Designing a minibinder against a gamma-glutamylcyclotransferase family protein

A glutamate, sharing a pocket with tyrosines and a stretch of loop backbone, marked the binding site on this target, a gamma-glutamylcyclotransferase family protein from Arcobacteraceae. All structures and binding effects described here were predicted computationally, and none was measured.

Target sequence: MNDTNMLVFVYGTLMSGFRNNYLLDNSKFIGAAETVDKFGLYKVKHGDFPFAIDSEKLTHLLGEVYKVDEYTMQMLDTLENYPELYIKKEIEVIVNNKRLKAIIYLKNENNYKDVIDYEQQIEFWD

Starting binder, 82 residues: MTREERIEEFLEEVEELEKETKNPDVKEMLENLKIILDEESSPREEFEAMKRVDEIIRGSDDEEVQEVGEFAYLVFADFSGQ

Predicted complex (target, then binder):
């Protein structure tokens, strides 16, 4: 089976060592990764997570790639409140010096923009 | 506004909606929102609460469920996410 359609790039609380990483416990960690394209990356006003903004080209995102099955993708969709809060897009990332395609969750820019703290632009989630 | 003040704002709205509603689905949604707004909840408890609320919203054509669902999504946008 071709597994490339089920690669997910994560850049926030789903990364290793962060609070939602447990949702990826049954997924294969492919490696630390960086996006080929640039995005905006911001903190939110009251929450403990970031939003990546597709319409802004400020920073390459640093994160991780996982290979997930359909069940795990459904859990990620729930966590991300897809499609209302985040949307999905296929992007290119660099993992172990290889260029791969992966799904990223990006801010749905048509909804709930008031939660973004535009004064707290960041380059990576820590 | 602080995070704690925002939580209290949401909890006040939850309590008002609880007093007004007779819809059992809405009551269940509001109980789960309280879990999400409780800072003592674990990440797993928060996730399961979000999942249940989302299931109710997506599985219902009820107008009140959908209206409360918009409020729930606002709570998610402020406190849940990657």
């Amino acid at each position: 089976m071709n597994d490339t359609n089920m690669l997910v790039f994560v850049y926030g609380t789903l990364m290793s060592g962060f609070r939602n990483n447990y949702l990826l416990d049954n997924s294969k960690f492919i490696g630390a990764a960086e996006t080929v394209d640039k995005f905006g990356l911001y903190k939110v006003k009251h929450g403990d997570f970031p939003f990546a903004i597709d319409s802004e080209k400020l920073t390459h995102l640093l994160g991780e790639v996982y290979k997930v099955d359909e069940y795990t993708m459904q859990m990620l969709d729930t966590l991300e409140n897809y499609p209302e809060l985040y949307i999905k897009k296929e992007i290119e990332v660099i993992v172990n010096n290889k260029r791969l395609k992966a799904i990223i969750y990006l801010k749905n820019e048509n909804n709930y923009k008031d939660v973004i703290d535009y004064e707290q632009q960041i380059e990576f989630w820590d | 506004m602080t995070r704690e003040e925002r939580i209290e704002e949401f909890l006040e709205e939850v309590e008002e909606l609880e007093k007004e509603t007779k819809n059992p689905d809405v009551k269940e949604m509001l109980e789960n929102l309280k879990i999400i707004l409780d800072e003592e909840s674990s990440p797993r408890e928060e996730f399961e609460a979000m999942k249940r609320v989302d299931e109710i919203i997506r599985g219902s054509d009820d107008e009140e469920v959908q209206e409360v669902g918009e409020f729930a999504y606002l709570v998610f946008a402020d406190f849940s996410g990657q």

The binder's last residue, Q82, reached that glutamate, target E80. Binder helix 3 lay against target R19, Y22, T78 and L79, helix 4 against N81 and Y112, and helix 1 beside H46. Each trial mutated the running best, initially this starting design.

Trial 1. Q82I was predicted to destabilize the complex strongly. The glutamine had hydrogen-bonded to target E80 and the backbone of Y11 and G12. An isoleucine side chain cannot do this, a likely explanation, although the mutant could not be placed reliably on the target.

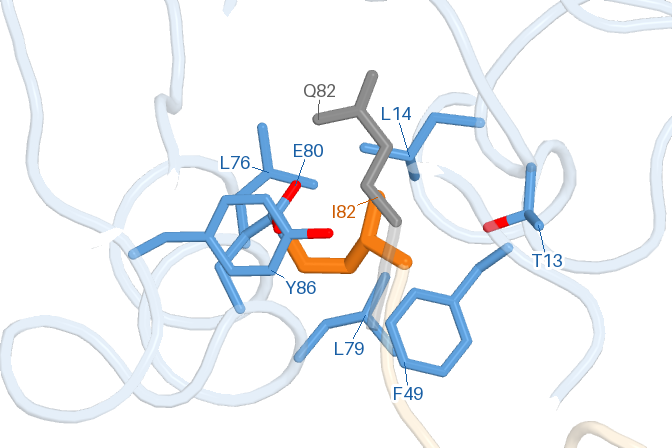
Q82I, with the old side chain gray, the new one orange, and target residues including T13, E80 and Y86 blue. Each close-up shows one of several predicted models, with close polar atoms joined by dashes; the text counts only contacts that most of the models share.

Trial 2. The neighbouring mutation G81R was predicted to destabilize the complex. Glycine's backbone hydrogen bond to target T13 gave way to arginine packing against target R19, where like charges may have repelled. Binder Q82 also lost its bond to target Y11.

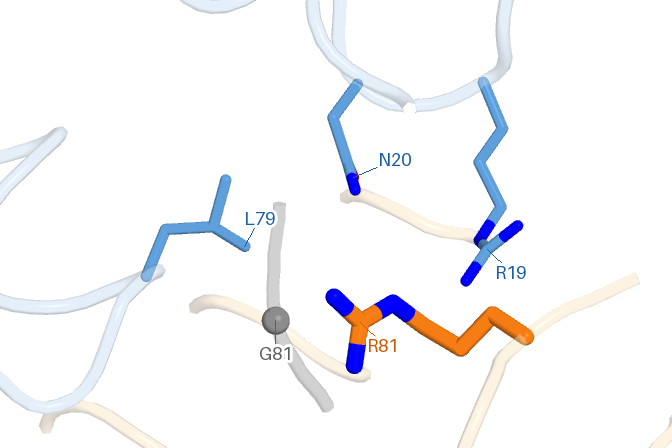
G81R near target R19, N20 and L79, with the old binder overlaid on the new pose.

Trial 3. Together, K51N, D54H and F76S were predicted to destabilize the complex. Binder N51 still touched target T78, and H54 gained a hydrogen bond to N81. However, the small S76 gave up phenylalanine's packing against N81, and binder R58 lost its bond to the target Y82 backbone. Those losses may have outweighed the gain.

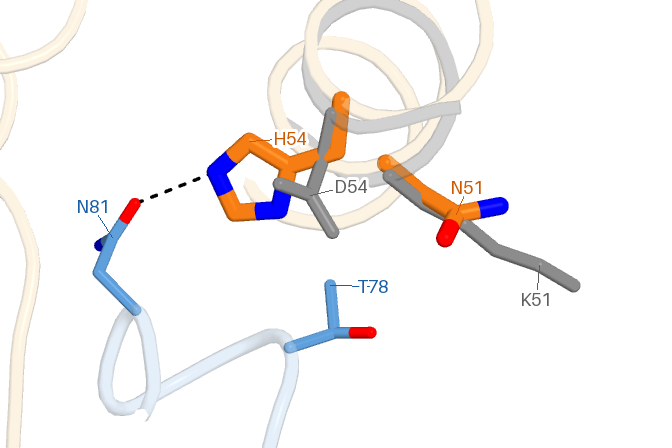
D54H and K51N beside target T78 and N81.

Trial 4. For R3Y with K51Y, the prediction was a destabilized complex. Binder Y3 packed against target H46 and G47 in place of arginine's hydrogen bond to the H46 backbone, while Y51 stayed against T78. The salt bridge from binder E46 to target R19 also disappeared, so lost polar contacts were a plausible cause.

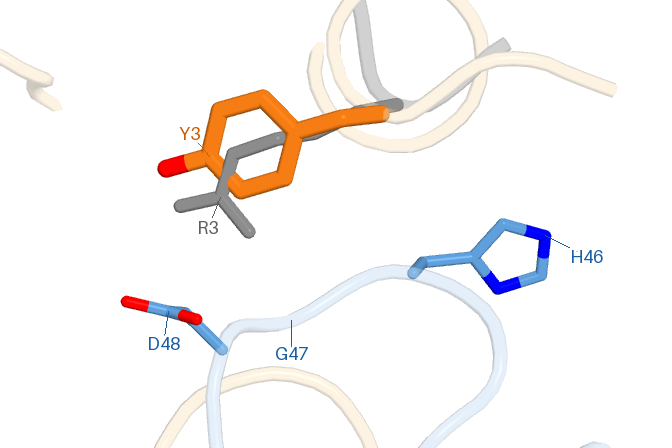
R3Y beside target H46, G47 and D48.

Trial 5. P43M, F79W and Q82S were predicted to destabilize the complex severely. The original residues had touched target R19, H46 and the pocket, respectively, but no dependable pose emerged for their replacements. Serine may have been too short to span the pocket, though its effect was not isolated.

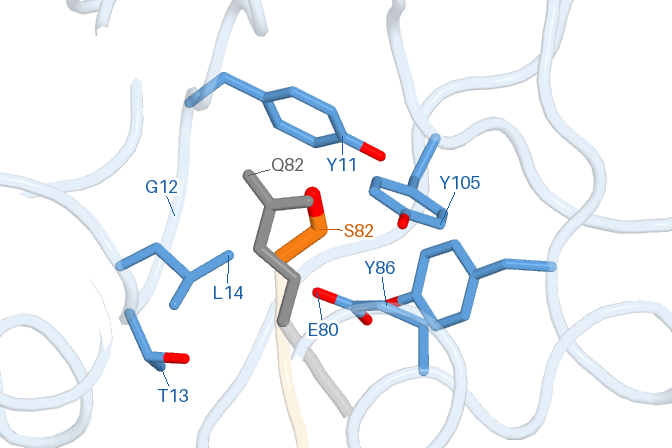
Q82S among target Y11, T13, E80 and Y86.

Trial 6. Pairing M1A with A77V was predicted to destabilize the complex greatly. Binder A1 gained a backbone hydrogen bond to target H46, and V77 added packing on L85 and V115 to that on Y112. Yet binder P43 and E46 both lost hold of target R19. The branched valine may have nudged the binder out of place.

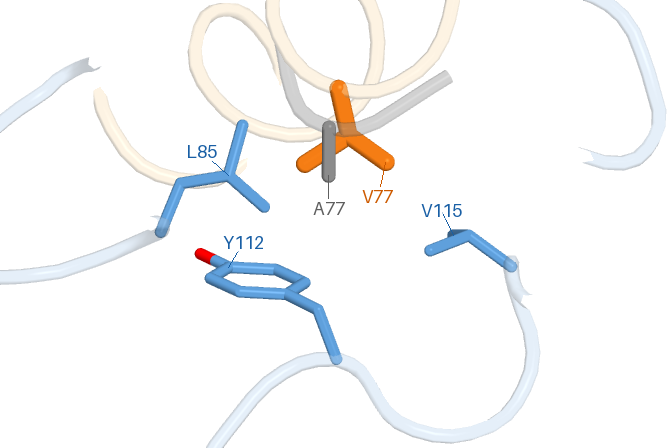
A77V against target L85, Y112 and V115.

Trial 7. D54Q and Y73E were predicted to stabilize the complex, and both entered the running best. Where aspartate had only grazed target N81, the longer glutamine hydrogen-bonded to it and to the T78 backbone. Binder E73 lost tyrosine's packing on target N81 and Y112 and sat near the like-charged E84. Q54 therefore seemed the likelier contributor, although neither mutation was tested alone.

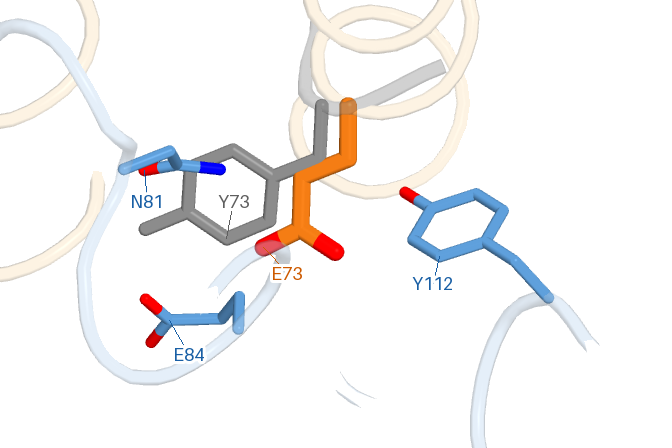
Y73E near target N81, E84 and Y112.

Trial 8. On its own, R44K was predicted to stabilize the complex, and it was carried forward. Lysine rested on target Y22 as arginine had, so the local contact did not explain the gain. Farther away, binder E73 picked up contacts with target N81 and Y112, while F76 and A77 lost some packing.

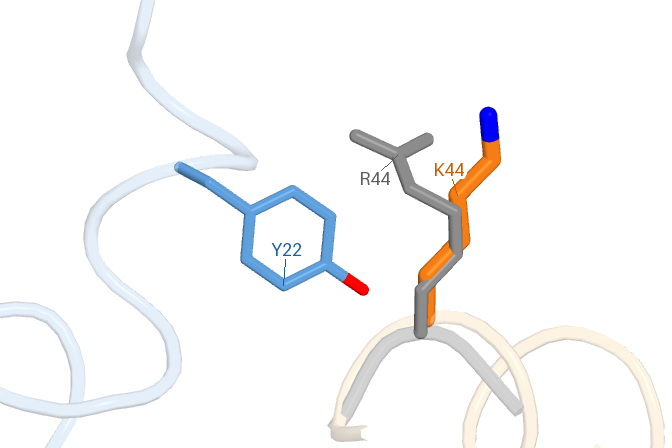
R44K beside target Y22.

Trial 9. K44F combined with L74G was predicted to destabilize the complex. Phenylalanine kept the contact with target Y22, but glycine lost the packing that leucine could make on Y112. Glycine also tends to loosen helices, which may have added to the cost in helix 4.

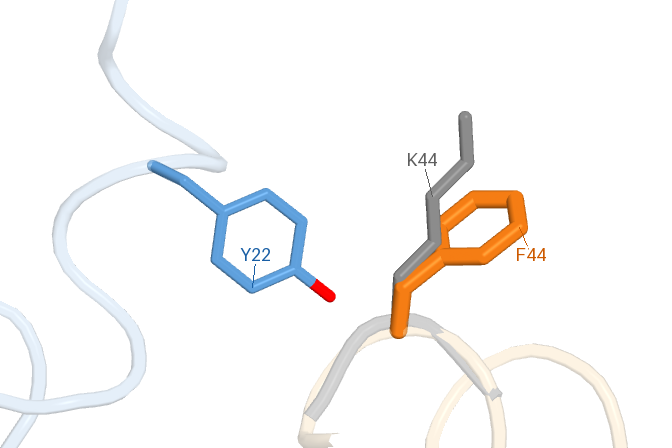
K44F beside target Y22.

Trial 10. With Q54R and F76M, the complex was predicted to be strongly destabilized. Binder R54 gained a salt bridge to target E84 and a bond to the Y82 backbone, but lost glutamine's bond to the T78 backbone. M76, like phenylalanine, only brushed the target. Binder E46 lost its bridge to target R19, suggesting that the new contacts came at the expense of more useful ones.

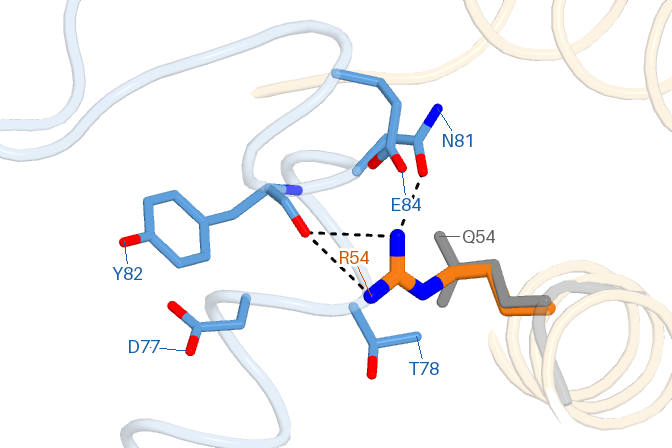
Q54R among target T78, N81, Y82 and E84.

Trial 11. E46S and F76D were predicted to destabilize the complex sharply. Serine could not replace the salt bridge to target R19. Binder D76 hydrogen-bonded to target N81, but Q54 lost its own bond there, and M50 came away from L79 and N81. Placing a charge against the hydrophobic target L85 may also have been costly.

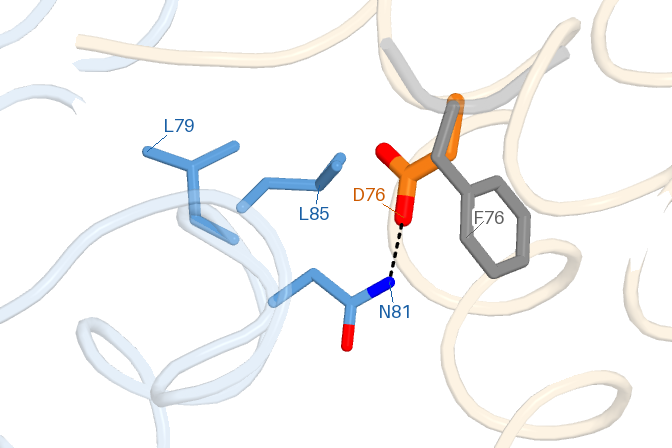
F76D near target L79, N81 and L85.

Trial 12. M50L, E73Y and Q82H were jointly predicted to stabilize the complex, giving a new running best. Binder L50 kept methionine's packing on target L79. The restored Y73 lay across target N81, E84, L85 and Y112, removing a likely charge repulsion. In the pocket, H82 hydrogen-bonded to target Y11 and E80 and retained the backbone bonds to T13.

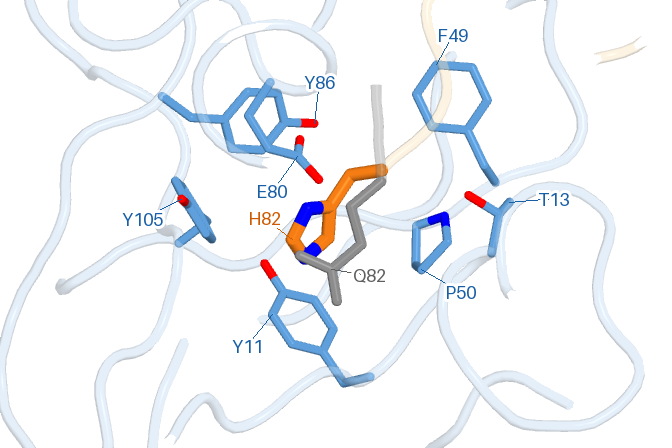
Q82H among target Y11, T13, E80 and Y86.

Trial 13. The set P43E, G81Y and H82I was predicted to destabilize the complex severely. Binder E43 still packed against target R19 and Y22, and Y81 exchanged glycine's bond to T13 for contacts with R19, N20 and L79. I82 kept only the packing on target Y86. As in trial 1, the pocket appeared to need hydrogen bonds that isoleucine could not supply.

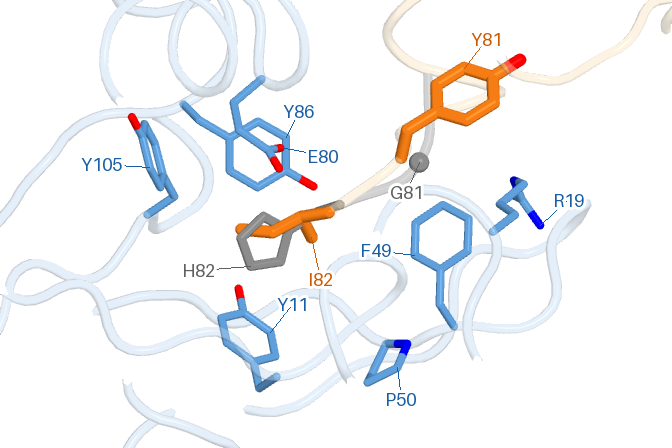
H82I and G81Y near target Y11, R19, E80 and Y86.

Trial 14. The reversion H82Q was predicted to leave stability about unchanged, so histidine stayed. Glutamine again bonded to target E80 and the backbone of Y11 and G12. Either polar residue apparently suited the pocket, suggesting that the gain in trial 12 came from M50L, E73Y or both.

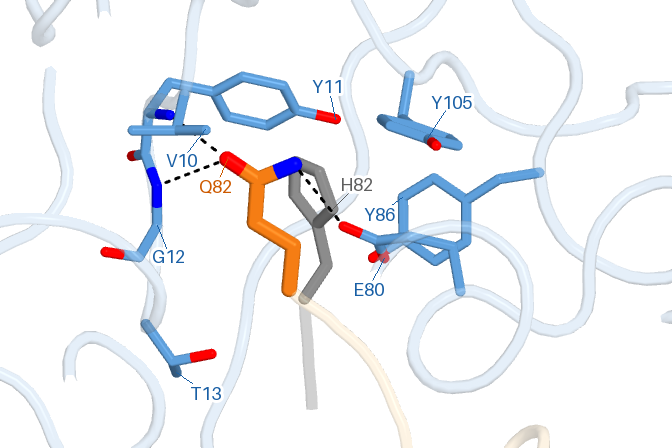
H82Q among target Y11, G12, T13 and E80.

Trial 15. E46L plus Q54N was predicted to destabilize the complex greatly. Leucine removed the salt bridge to target R19, and asparagine, one carbon shorter than glutamine, scarcely reached T78 and N81. The binder shifted, and its F47 lost contact with target L23, perhaps because helix 3 had lost polar anchors that positioned it.

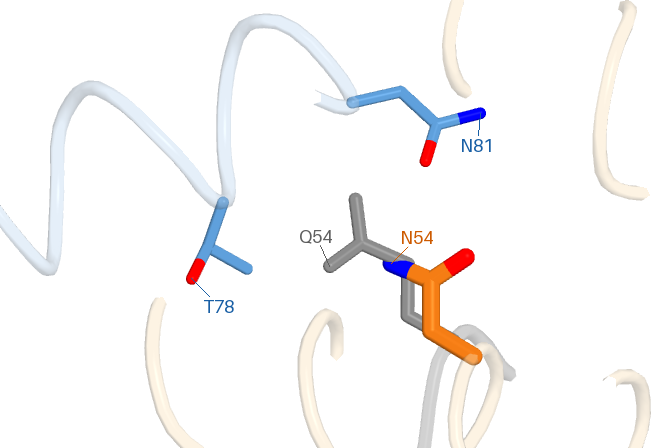
Q54N beside target T78 and N81.

Trial 16. P43V made little difference to predicted stability and was not kept. Valine packed against target R19 and Y22 much as proline had, though without the backbone hydrogen bond to Y22. A small nonpolar side chain seemed sufficient here.

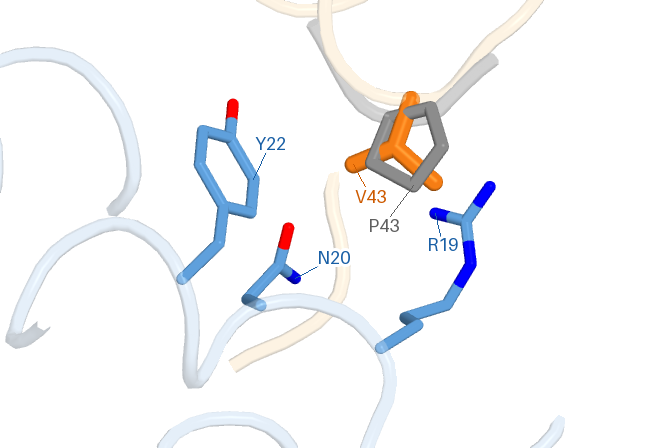
P43V near target R19, N20 and Y22.

Trial 17. K44F with A77K was predicted to destabilize the complex strongly. Whereas alanine had rested on target L85, lysine reached F49 and Y86 and formed a salt bridge with E80. The binder moved, leaving F44 without a lasting contact and breaking the bridge from its E46 to target R19. The long lysine probably did not fit the earlier pose.

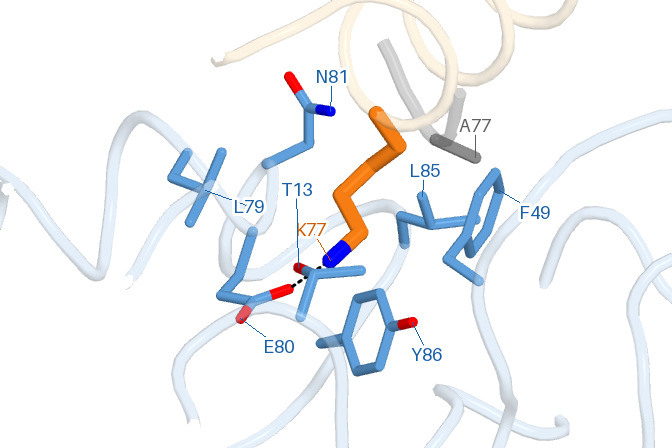
A77K near target F49, E80, L85 and Y86, with the old binder overlaid on the new pose.

The overall best design came from trial 12. It differed from the start by R44K, M50L, D54Q and Q82H, and was predicted to form a far more stable complex, with a confidently modelled interface.

Final binder: MTREERIEEFLEEVEELEKETKNPDVKEMLENLKIILDEESSPKEEFEALKRVQEIIRGSDDEEVQEVGEFAYLVFADFSGH

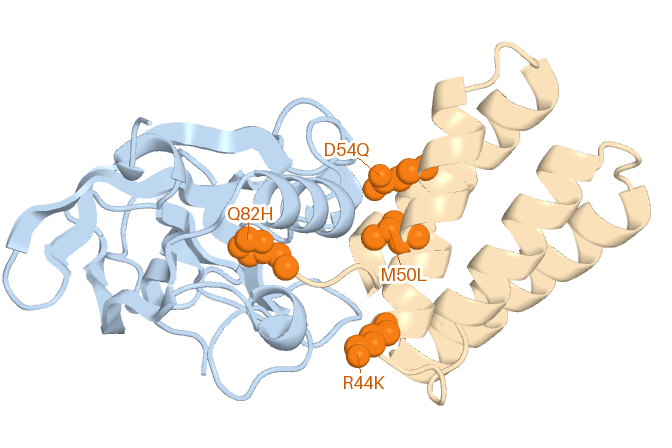
The final complex, with the target pale blue, the binder pale orange, and side chains that differ from the start as orange spheres.

The predictions favored a binder ending in glutamine or histidine at position 82, hydrogen-bonded to target E80 and the loop from Y11 to T13, with glycine just before it. On helix 3, they favored glutamate at 46 for target R19 and glutamine at 54 for T78 and N81. Between these, hydrophobic F47 and L50 covered the patch around target L79, although F47 was never varied. Proline or valine at 43 and lysine at 44 suited target Y22. On helix 4, the preferred design kept Y73, L74 and F76 for packing, and a small alanine at 77.

The changes to avoid, often inferred from combined mutations, were isoleucine or serine at 82, larger residues at 77 or 81, glycine at 74, and small polar residues at 76. New contacts were no guarantee of a predicted gain: every variant seen to lose the salt bridge from binder E46 to target R19 fared worse, whatever it added elsewhere.